Q: The target is a PPC domain-containing protein from Bacillota.

Target sequence: MANLYVKKMEGHSGRRLAFRLAYGCDLLEALQGIVEEADVLFGSINFLGAVQKARVGYYLQDEKRFITLDLDEPMEILSGLGNVSLKDGKPFVHAHVTFLDRTGTIRGGHLLPGTIVFAGEVFIEELELPAPPERVDDPVTGLSLWE

Starting antibody Fv, with heavy (HC) and light (LC) chains each numbered sequentially: VH: QVQLVQSGAEVKKPGSSVKVSCKASGYTFSSHMMHWVRQAPGQGLEWIGYIWPLYEFIEYNQKFKDKATITADESTNTAYMELSSLRSEDTAVYYCARMQGDDDYWGQGTLVTVSS VL: DIQMTQSPSTLSASVGDRVTITCSASSSLFDVHWYQQKPGKAPKLLIYTTTTLQSGVPARFSGSGSGTEFTLTISSLQPDDFATYYCHQSSSSIWTFGQGTKVEVK

Modelled complex:
Amino acid sequence: MANLYVKKMEGHSGRRLAFRLAYGCDLLEALQGIVEEADVLFGSINFLGAVQKARVGYYLQDEKRFITLDLDEPMEILSGLGNVSLKDGKPFVHAHVTFLDRTGTIRGGHLLPGTIVFAGEVFIEELELPAPPERVDDPVTGLSLWE
Amino acid sequence: QVQLVQSGAEVKKPGSSVKVSCKASGYTFSSHMMHWVRQAPGQGLEWIGYIWPLYEFIEYNQKFKDKATITADESTNTAYMELSSLRSEDTAVYYCARMQGDDDYWGQGTLVTVSS
Amino acid sequence: DIQMTQSPSTLSASVGDRVTITCSASSSLFDVHWYQQKPGKAPKLLIYTTTTLQSGVPARFSGSGSGTEFTLTISSLQPDDFATYYCHQSSSSIWTFGQGTKVEVK
């Protein structure tokens, strides 16, 4: 039987951090700055709030590349889910978002630069590991994944 | 202290290319977006695009997508912008900058002159 | 692209004058930013997010506006304020500047 996972990690809960995001900031840039300042090496991220506009990616699995979707309108952040892990020895944020637009339609995708915060509330939970993983290129998927 | 130091002025013939460098110091290079902005003589500012090295993300103003190629070398903390198929209209001062939010860090500018 | 149109393009003023520069956007924006540029120098950020003064910028500078209309005001022009001013938006995926307003000595 093939393995159910490629990598198993077990550690202990570290800090629990909470932040209120600055109005008008780029959402991904703000999350990156937070994890770098706090020196978060590995952890989960969740957030909610509202954006002035958004930019998200969709991964074309056949072509192994992202396409970009511009969602140029104010929206609610119904859920933001992500993690922080090391890439090239630095904290790196990977996040997905779901939005509610003014018509009640759900939209979302892979968080990209160009998503501008109206209001945001963020929780980060660290996972303390003896050897935090690094993200490296995975030739099977074309994505940067934990090793 | 954040500092952006650009390569020196260039004089180029039409049809050639030029690669402008921007060496950064005083901050974690890969963790911040680096923008490129140009200003033709006597004209206003035009945004060209940016690179965010850590995320390997590059955005271009559509006007410059076929003209400019933005890259970075994290080992030397240097951003590059290459302009191809130069024409006289590409004569301008080219700036690198950190300009997200309240960031206000600019290189000294690189004059690229395209003439026969 | 969101077009940014400044008015006036050139303004002649004397020290002590109240100077008002407007910036009109082709689509509604939440905020604009204002830059000052002197000949041979890189631009300098004066105001970000419409109303917030950058550190070290004198209180005689102020910003206001919303939607498609934004204003930079210099309450009492000083000799150091003769320069070109640009409004700027970073809300869309393609960033744009106004064409500039040159403030000249009268």
């Amino acid at each position: 039987m093939a393995n159910l996972y490629v990598k198993k990690m077990e550690g202990h809960s570290g800090r629990r951090l909470a932040f209120r995001l600055a109005y008008g900031c780029d959402l991904l840039e703000a999350l990156q700055g937070i994890v770098e300042e706090a020196d978060v090496l590995f952890g989960s991220i969740n957030f909610l709030g509202a954006v002035q506009k958004a930019r998200v990616g969709y991964y074309l699995q056949d072509e192994k590349r992202f396409i970009t979707l511009d969602l140029d309108e104010p929206m609610e952040i119904l859920s933001g889910l992500g993690n922080v892990s090391l890439k090239d020895g630095k904290p790196f944020v990977h996040a997905h978002v779901t939005f509610l637009d003014r018509t009640g339609t759900i939209r979302g995708g892979h968080l990209l630069p160009g998503t501008i915060v109206f209001a945001g509330e963020v929780f980060i939970e660290e996972l303390e590991l003896p050897a935090p993983p690094e993200r490296v290129d995975d030739p099977v998927t074309g994505l940067s994944l934990w090793e | 202290q954040v500092q952006l130091v650009q390569s020196g002025a260039e004089v180029k013939k039409p049809g050639s290319s030029v690669k402008v460098s921007c060496k950064a110091s005083g901050y974690t290079f890969s963790s911040h977006m680096m923008h490129w902005v140009r200003q033709a003589p006597g004209q206003g500012l035009e945004w060209i695009g940016y690179i965010w090295p850590l995320y390997e993300f590059i955005e271009y103003n559509q006007k410059f997508k076929d003209k400019a190629t933005i890259t970075a070398d994290e080992s030397t903390n240097t951003a590059y912008m290459e302009l191809s198929s130069l024409r006289s209209e590409d004569t301008a001062v080219y700036y690198c900058a950190r300009m997200q939010g309240d960031d206000d860090y600019w290189g000294q500018g690189t004059l690229v002159t395209v003439s026969s | 692209d969101i077009q940014m149109t400044q008015s006036p393009s050139t303004l002649s003023a004397s020290v002590g004058d109240r100077v008002t520069i407007t910036c009109s956007a082709s689509s509604s924006l939440f905020d604009v930013h204002w830059y000052q540029q002197k000949p041979g120098k890189a631009p300098k950020l004066l105001i970000y997010t419409t109303t917030t003064l950058q550190s070290g910028v004198p209180a005689r500078f102020s910003g206001s506006g919303s939607g498609t209309e934004f204003t930079l005001t210099i309450s009492s022009l000083q000799p150091d304020d003769f320069a070109t001013y640009y409004c700027h938006q970073s809300s869309s995926s393609i960033w744009t500047f106004g064409q500039g307003t040159k403030v000249e000595v009268k």

A: All structures and outcomes here are computed rather than measured, so real binding may differ.

Q: HC Leu54 lies against target Lys87 and Phe92, with a backbone hydrogen bond to Lys87, and HC Glu56 forms a salt bridge to that lysine. What is the consequence of HC Leu54Phe with HC Glu56Ile?

A: Predicted binding is greatly reduced, with no reliable pose. Added bulk or lost charge could be responsible. The starting design remains the parent.

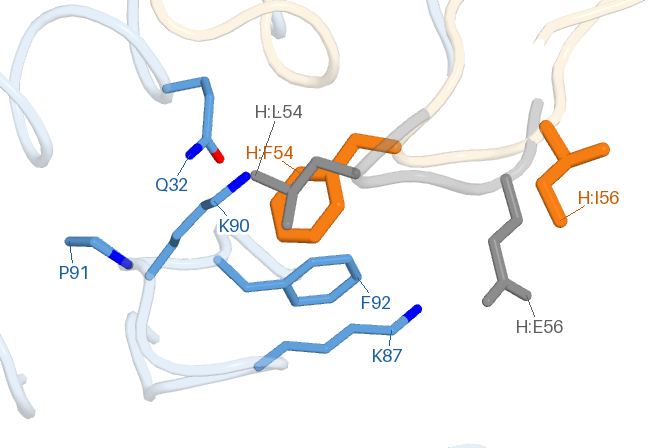
HC Leu54Phe and Glu56Ile near target Lys87 and Phe92, with old side chains gray, new ones orange and target residues blue. Each close-up shows one of several predicted models, with close polar atoms joined by dashes; some don't hold up in repeat predictions, and the text doesn't count them.

Q: LC Phe30 rests on target Gln52 and Pro74. Is LC Phe30His at least as good as the parent?

A: No, it is predicted to fall far short, and its placement is uncertain. Smaller, more polar histidine probably covers the proline ring less well.

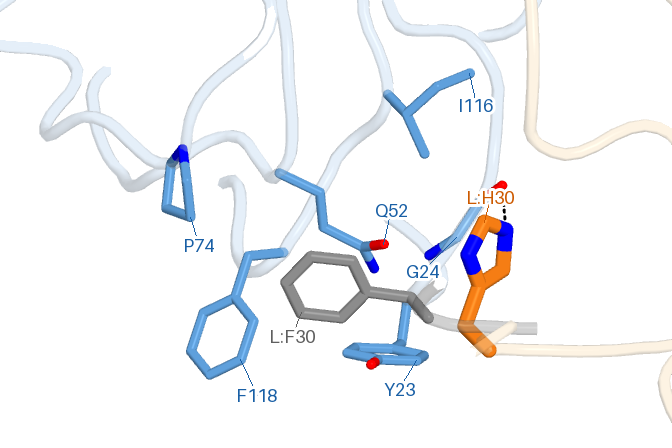
LC Phe30His near target Gln52 and Pro74.

Q: LC Ser91 hydrogen-bonds through its backbone to target Lys53. Would LC Ser91Ile with LC Phe30Leu hold the target more firmly?

A: No, the predicted hold is much weaker, with no dependable structure. Leucine may be a poor replacement for a flat ring, or branched isoleucine may fit badly.

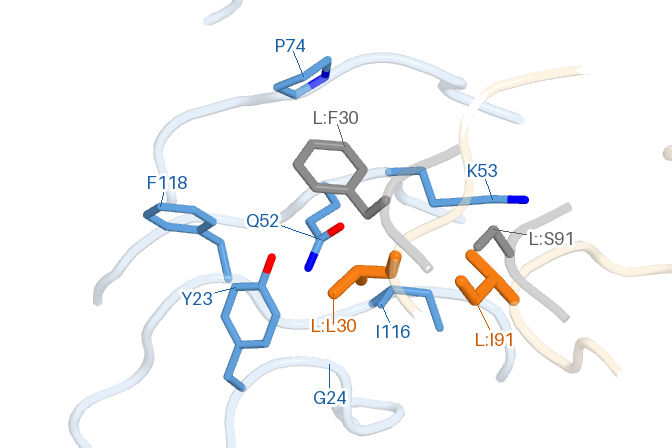
LC Phe30Leu and Ser91Ile near target Gln52, Lys53 and Pro74.

Q: HC Ser31 hydrogen-bonds to target Glu36. How does HC Ser31Ala affect the bound state?

A: Its modelled stability is about the same, and the parent is kept. Alanine only grazes target Gln32 and Glu36, suggesting that the hydroxyl's bond adds little here.

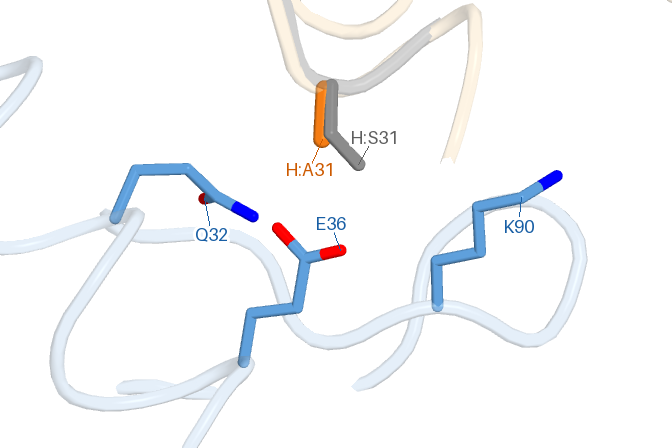
HC Ser31Ala near target Gln32 and Glu36.

Q: HC Ser30 brushes target Lys90, and HC Met33 sits against target Pro113. What happens if I introduce HC Ser30Gly and Met33Tyr?

A: Predicted binding decreases sharply. Glycine makes no lasting contact, while tyrosine meets target Asp26, Glu29 and Pro113, hydrogen-bonding to Asp26 and the Gly114 backbone. Other contacts appear too, but HC Thr28 loses target Glu36 and Lys90, and HC Leu54 loses its bond to Lys87. The rearrangement may cost more than it gains.

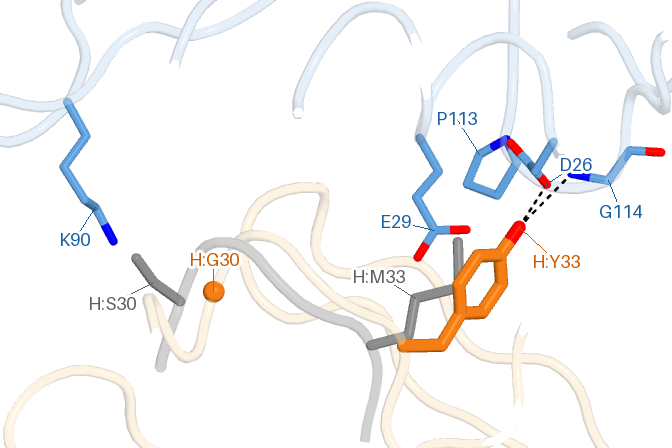
HC Ser30Gly and Met33Tyr near target Asp26, Lys90 and Pro113.

Q: HC Tyr55 nestles against target Leu28, Gln32 and Phe92, hydrogen-bonding to Gln32 and the Val93 backbone. What does HC Tyr55Phe do to affinity?

A: It lowers computed affinity greatly, leaving no trustworthy pose. Only the hydroxyl is removed, so its hydrogen bonds probably anchor the ring in this partly nonpolar site.

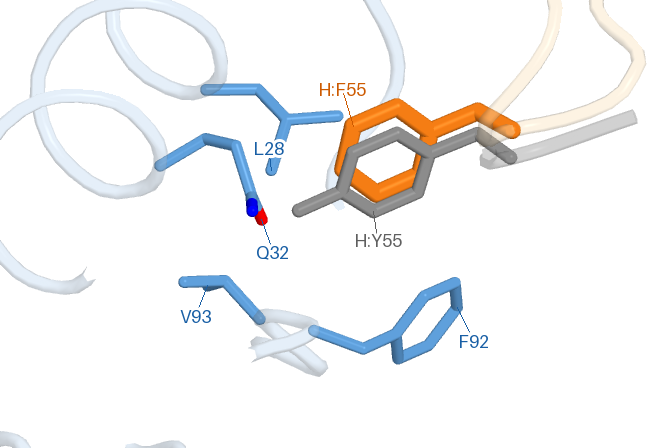
HC Tyr55Phe near target Leu28, Gln32, Phe92 and Val93.

Q: LC Ser92 skims target Lys53, and HC Ser31 bonds to target Glu36. How would you summarise HC Ser31Tyr with LC Ser92Asp?

A: Much weaker binding is expected, and no clear pose emerges. Tyrosine may crowd the target helix, or aspartate may be poorly accommodated despite the nearby lysine.

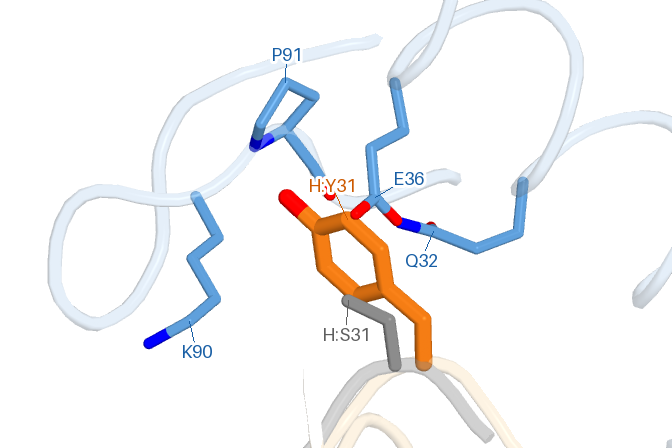
HC Ser31Tyr, overlaid on the parent's pose, near target Gln32 and Glu36.

Q: Returning to HC Leu54, on target Lys87 and Phe92, and LC Phe30, on target Gln52 and Pro74, does HC Leu54Tyr with LC Phe30Tyr match the parent?

A: No, it falls well short in the prediction and cannot be placed reliably. Either site may lack room for tyrosine, but this variant cannot tell us which.

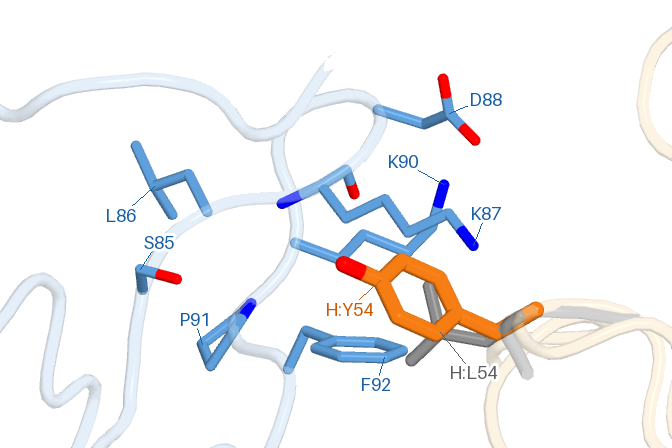
HC Leu54Tyr, overlaid on the parent's pose, near target Lys87 and Phe92.

Q: HC His32 has no consistent contact with the target. Would HC His32Arg give a firmer hold?

A: Yes, a firmer hold is predicted, and this variant becomes the parent. Arginine makes no consistent contact either, so the contacts do not explain the gain. Longer-range attraction to target Glu29 and Glu36 is one possibility.

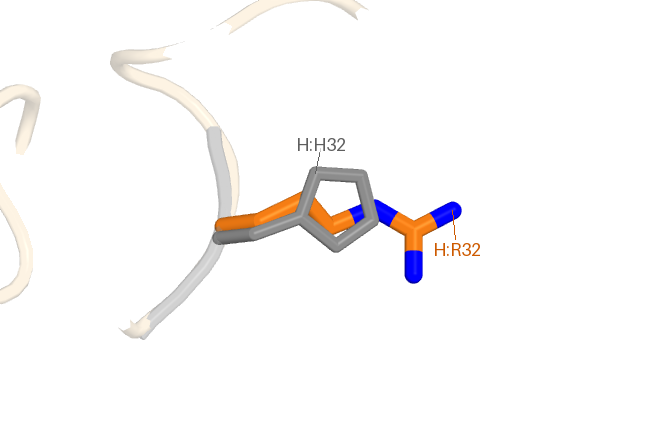
HC His32Arg, with no target residue close enough to draw.

Q: HC Trp52 presses against target Leu28, Glu29, Gln32 and Pro113. What is the impact of HC Trp52Phe on the bound state?

A: The modelled complex is stabilised, and the substitution is carried forward. Phenylalanine keeps all those partners except Gln32. HC Arg32 now touches target Glu29, while HC Met33 reaches Asp26 and bonds through its backbone to Glu29. The smaller ring may let the neighbouring loop settle closer, even though HC Leu54 and Glu56 let go of target Lys87.

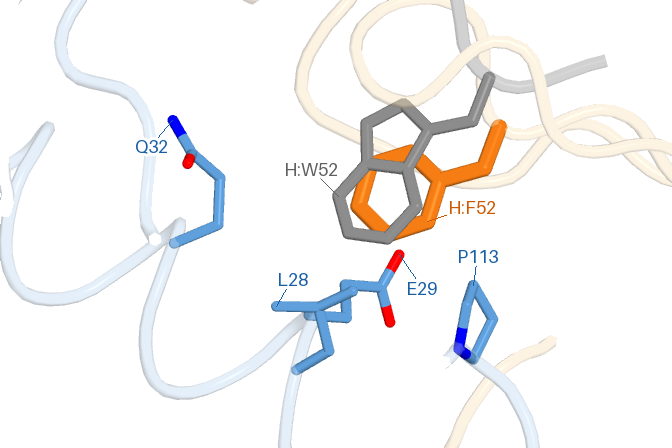
HC Trp52Phe near target Leu28, Glu29, Gln32 and Pro113.

Q: With HC Met33 now against target Asp26, Glu29 and Pro113, what happens if I introduce HC Met33Tyr alone?

A: Predicted binding drops steeply, so methionine stays. Tyrosine keeps those contacts and adds hydrogen bonds to target Asp26 and the Gly114 backbone. However, HC Thr28 and Arg32 lose polar links to target Glu36, and HC Ser30 loses one to Lys90. The rigid ring probably shifts its own loop, gaining bonds at its neighbours' expense.

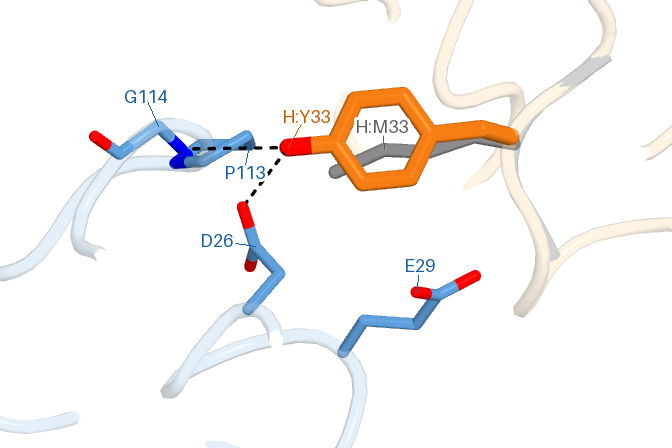
HC Met33Tyr near target Asp26, Glu29, Pro113 and Gly114.

Q: HC Gly101 has no stable target contact, and LC Ser91 has its backbone bond to target Lys53. What do HC Gly101Leu and LC Ser91Tyr together do to affinity?

A: They raise predicted affinity, and both join the parent. Leucine lies on target Gly24 and Cys25. Tyrosine keeps the Lys53 bond, rests along target Gln52 and Lys53, and hydrogen-bonds to the Gln52 backbone, though LC Ser92 loses a backbone bond to Lys53. Both larger side chains plausibly fill unused space, but neither can be credited alone.

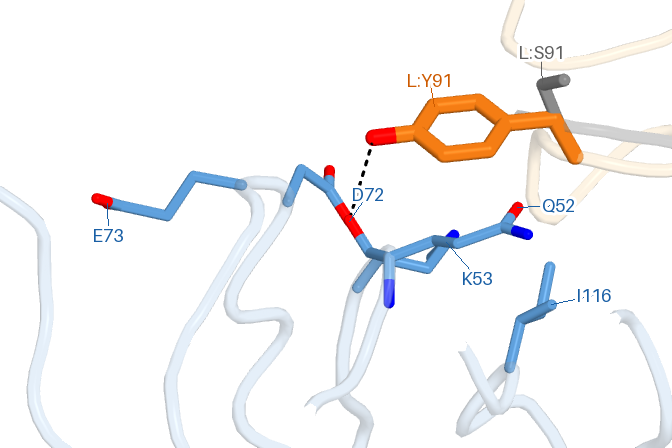
LC Ser91Tyr near target Gln52 and Lys53.

Q: LC Ile94 makes no regular contact with the target. What is the consequence of LC Ile94Thr?

A: Computed binding is essentially unaltered, and the parent stands. Threonine does not engage the target either, which probably explains why its added polarity matters little.

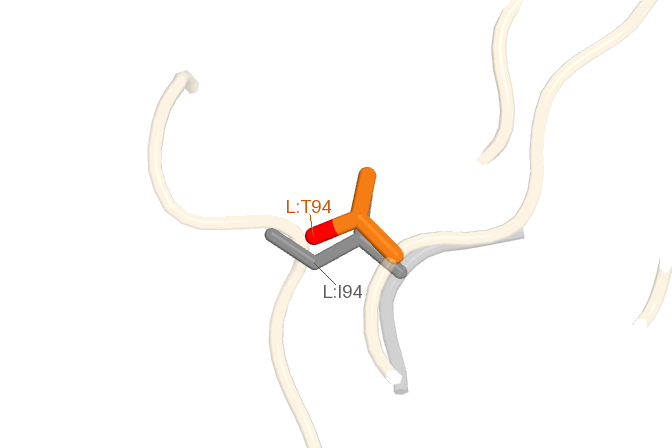
LC Ile94Thr, with no target residue near enough to show.

Q: HC Arg32 leans on target Glu29. Is HC Arg32Lys at least as good as the parent?

A: Yes, it roughly matches it in the prediction, though arginine is retained. Lysine also touches Glu29, suggesting that either long, positive side chain serves.

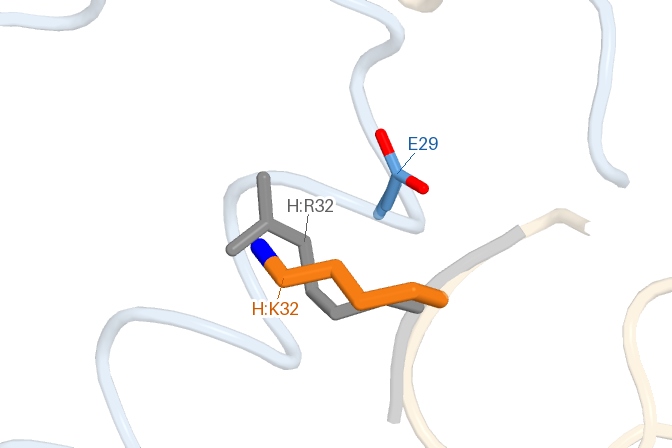
HC Arg32Lys near target Glu29.

Q: Which design comes out best overall?

A: The one carrying HC His32Arg, Trp52Phe and Gly101Leu with LC Ser91Tyr. It is predicted to bind far better than the starting design, with a confidently modelled interface.

Its sequence: VH: QVQLVQSGAEVKKPGSSVKVSCKASGYTFSSRMMHWVRQAPGQGLEWIGYIFPLYEFIEYNQKFKDKATITADESTNTAYMELSSLRSEDTAVYYCARMQLDDDYWGQGTLVTVSS VL: DIQMTQSPSTLSASVGDRVTITCSASSSLFDVHWYQQKPGKAPKLLIYTTTTLQSGVPARFSGSGSGTEFTLTISSLQPDDFATYYCHQSYSSIWTFGQGTKVEVK

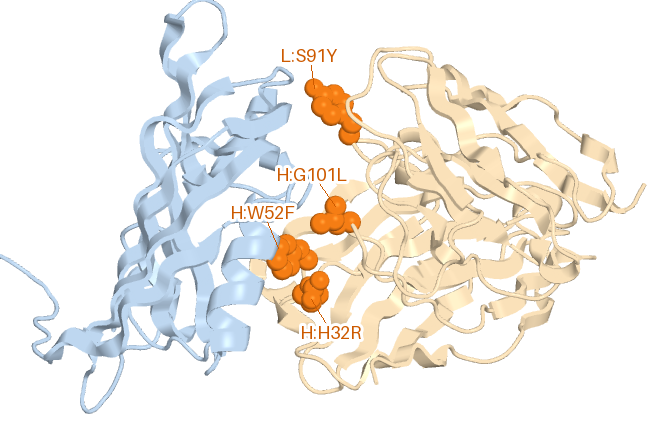
The final complex, with the target pale blue, the binder pale orange and side chains that differ from the start as orange spheres.

Q: What does this target want from a binder?

A: Around target Leu28, Glu29, Gln32 and Pro113, the predictions favour tyrosine with its hydroxyl at HC 55, phenylalanine over tryptophan at HC 52, flexible methionine at HC 33, and arginine or lysine at HC 32. They favour phenylalanine at LC 30, against target Gln52 and Pro74. They also favour, as a pair, leucine at HC 101 over target Gly24 and Cys25 and tyrosine at LC 91 along target Gln52 and Lys53.

They argue against phenylalanine at HC 55, histidine at LC 30 and tyrosine at HC 33, despite that tyrosine's extra hydrogen bonds. Aromatic residues at HC 54 are also suspect, although they appear only alongside other substitutions.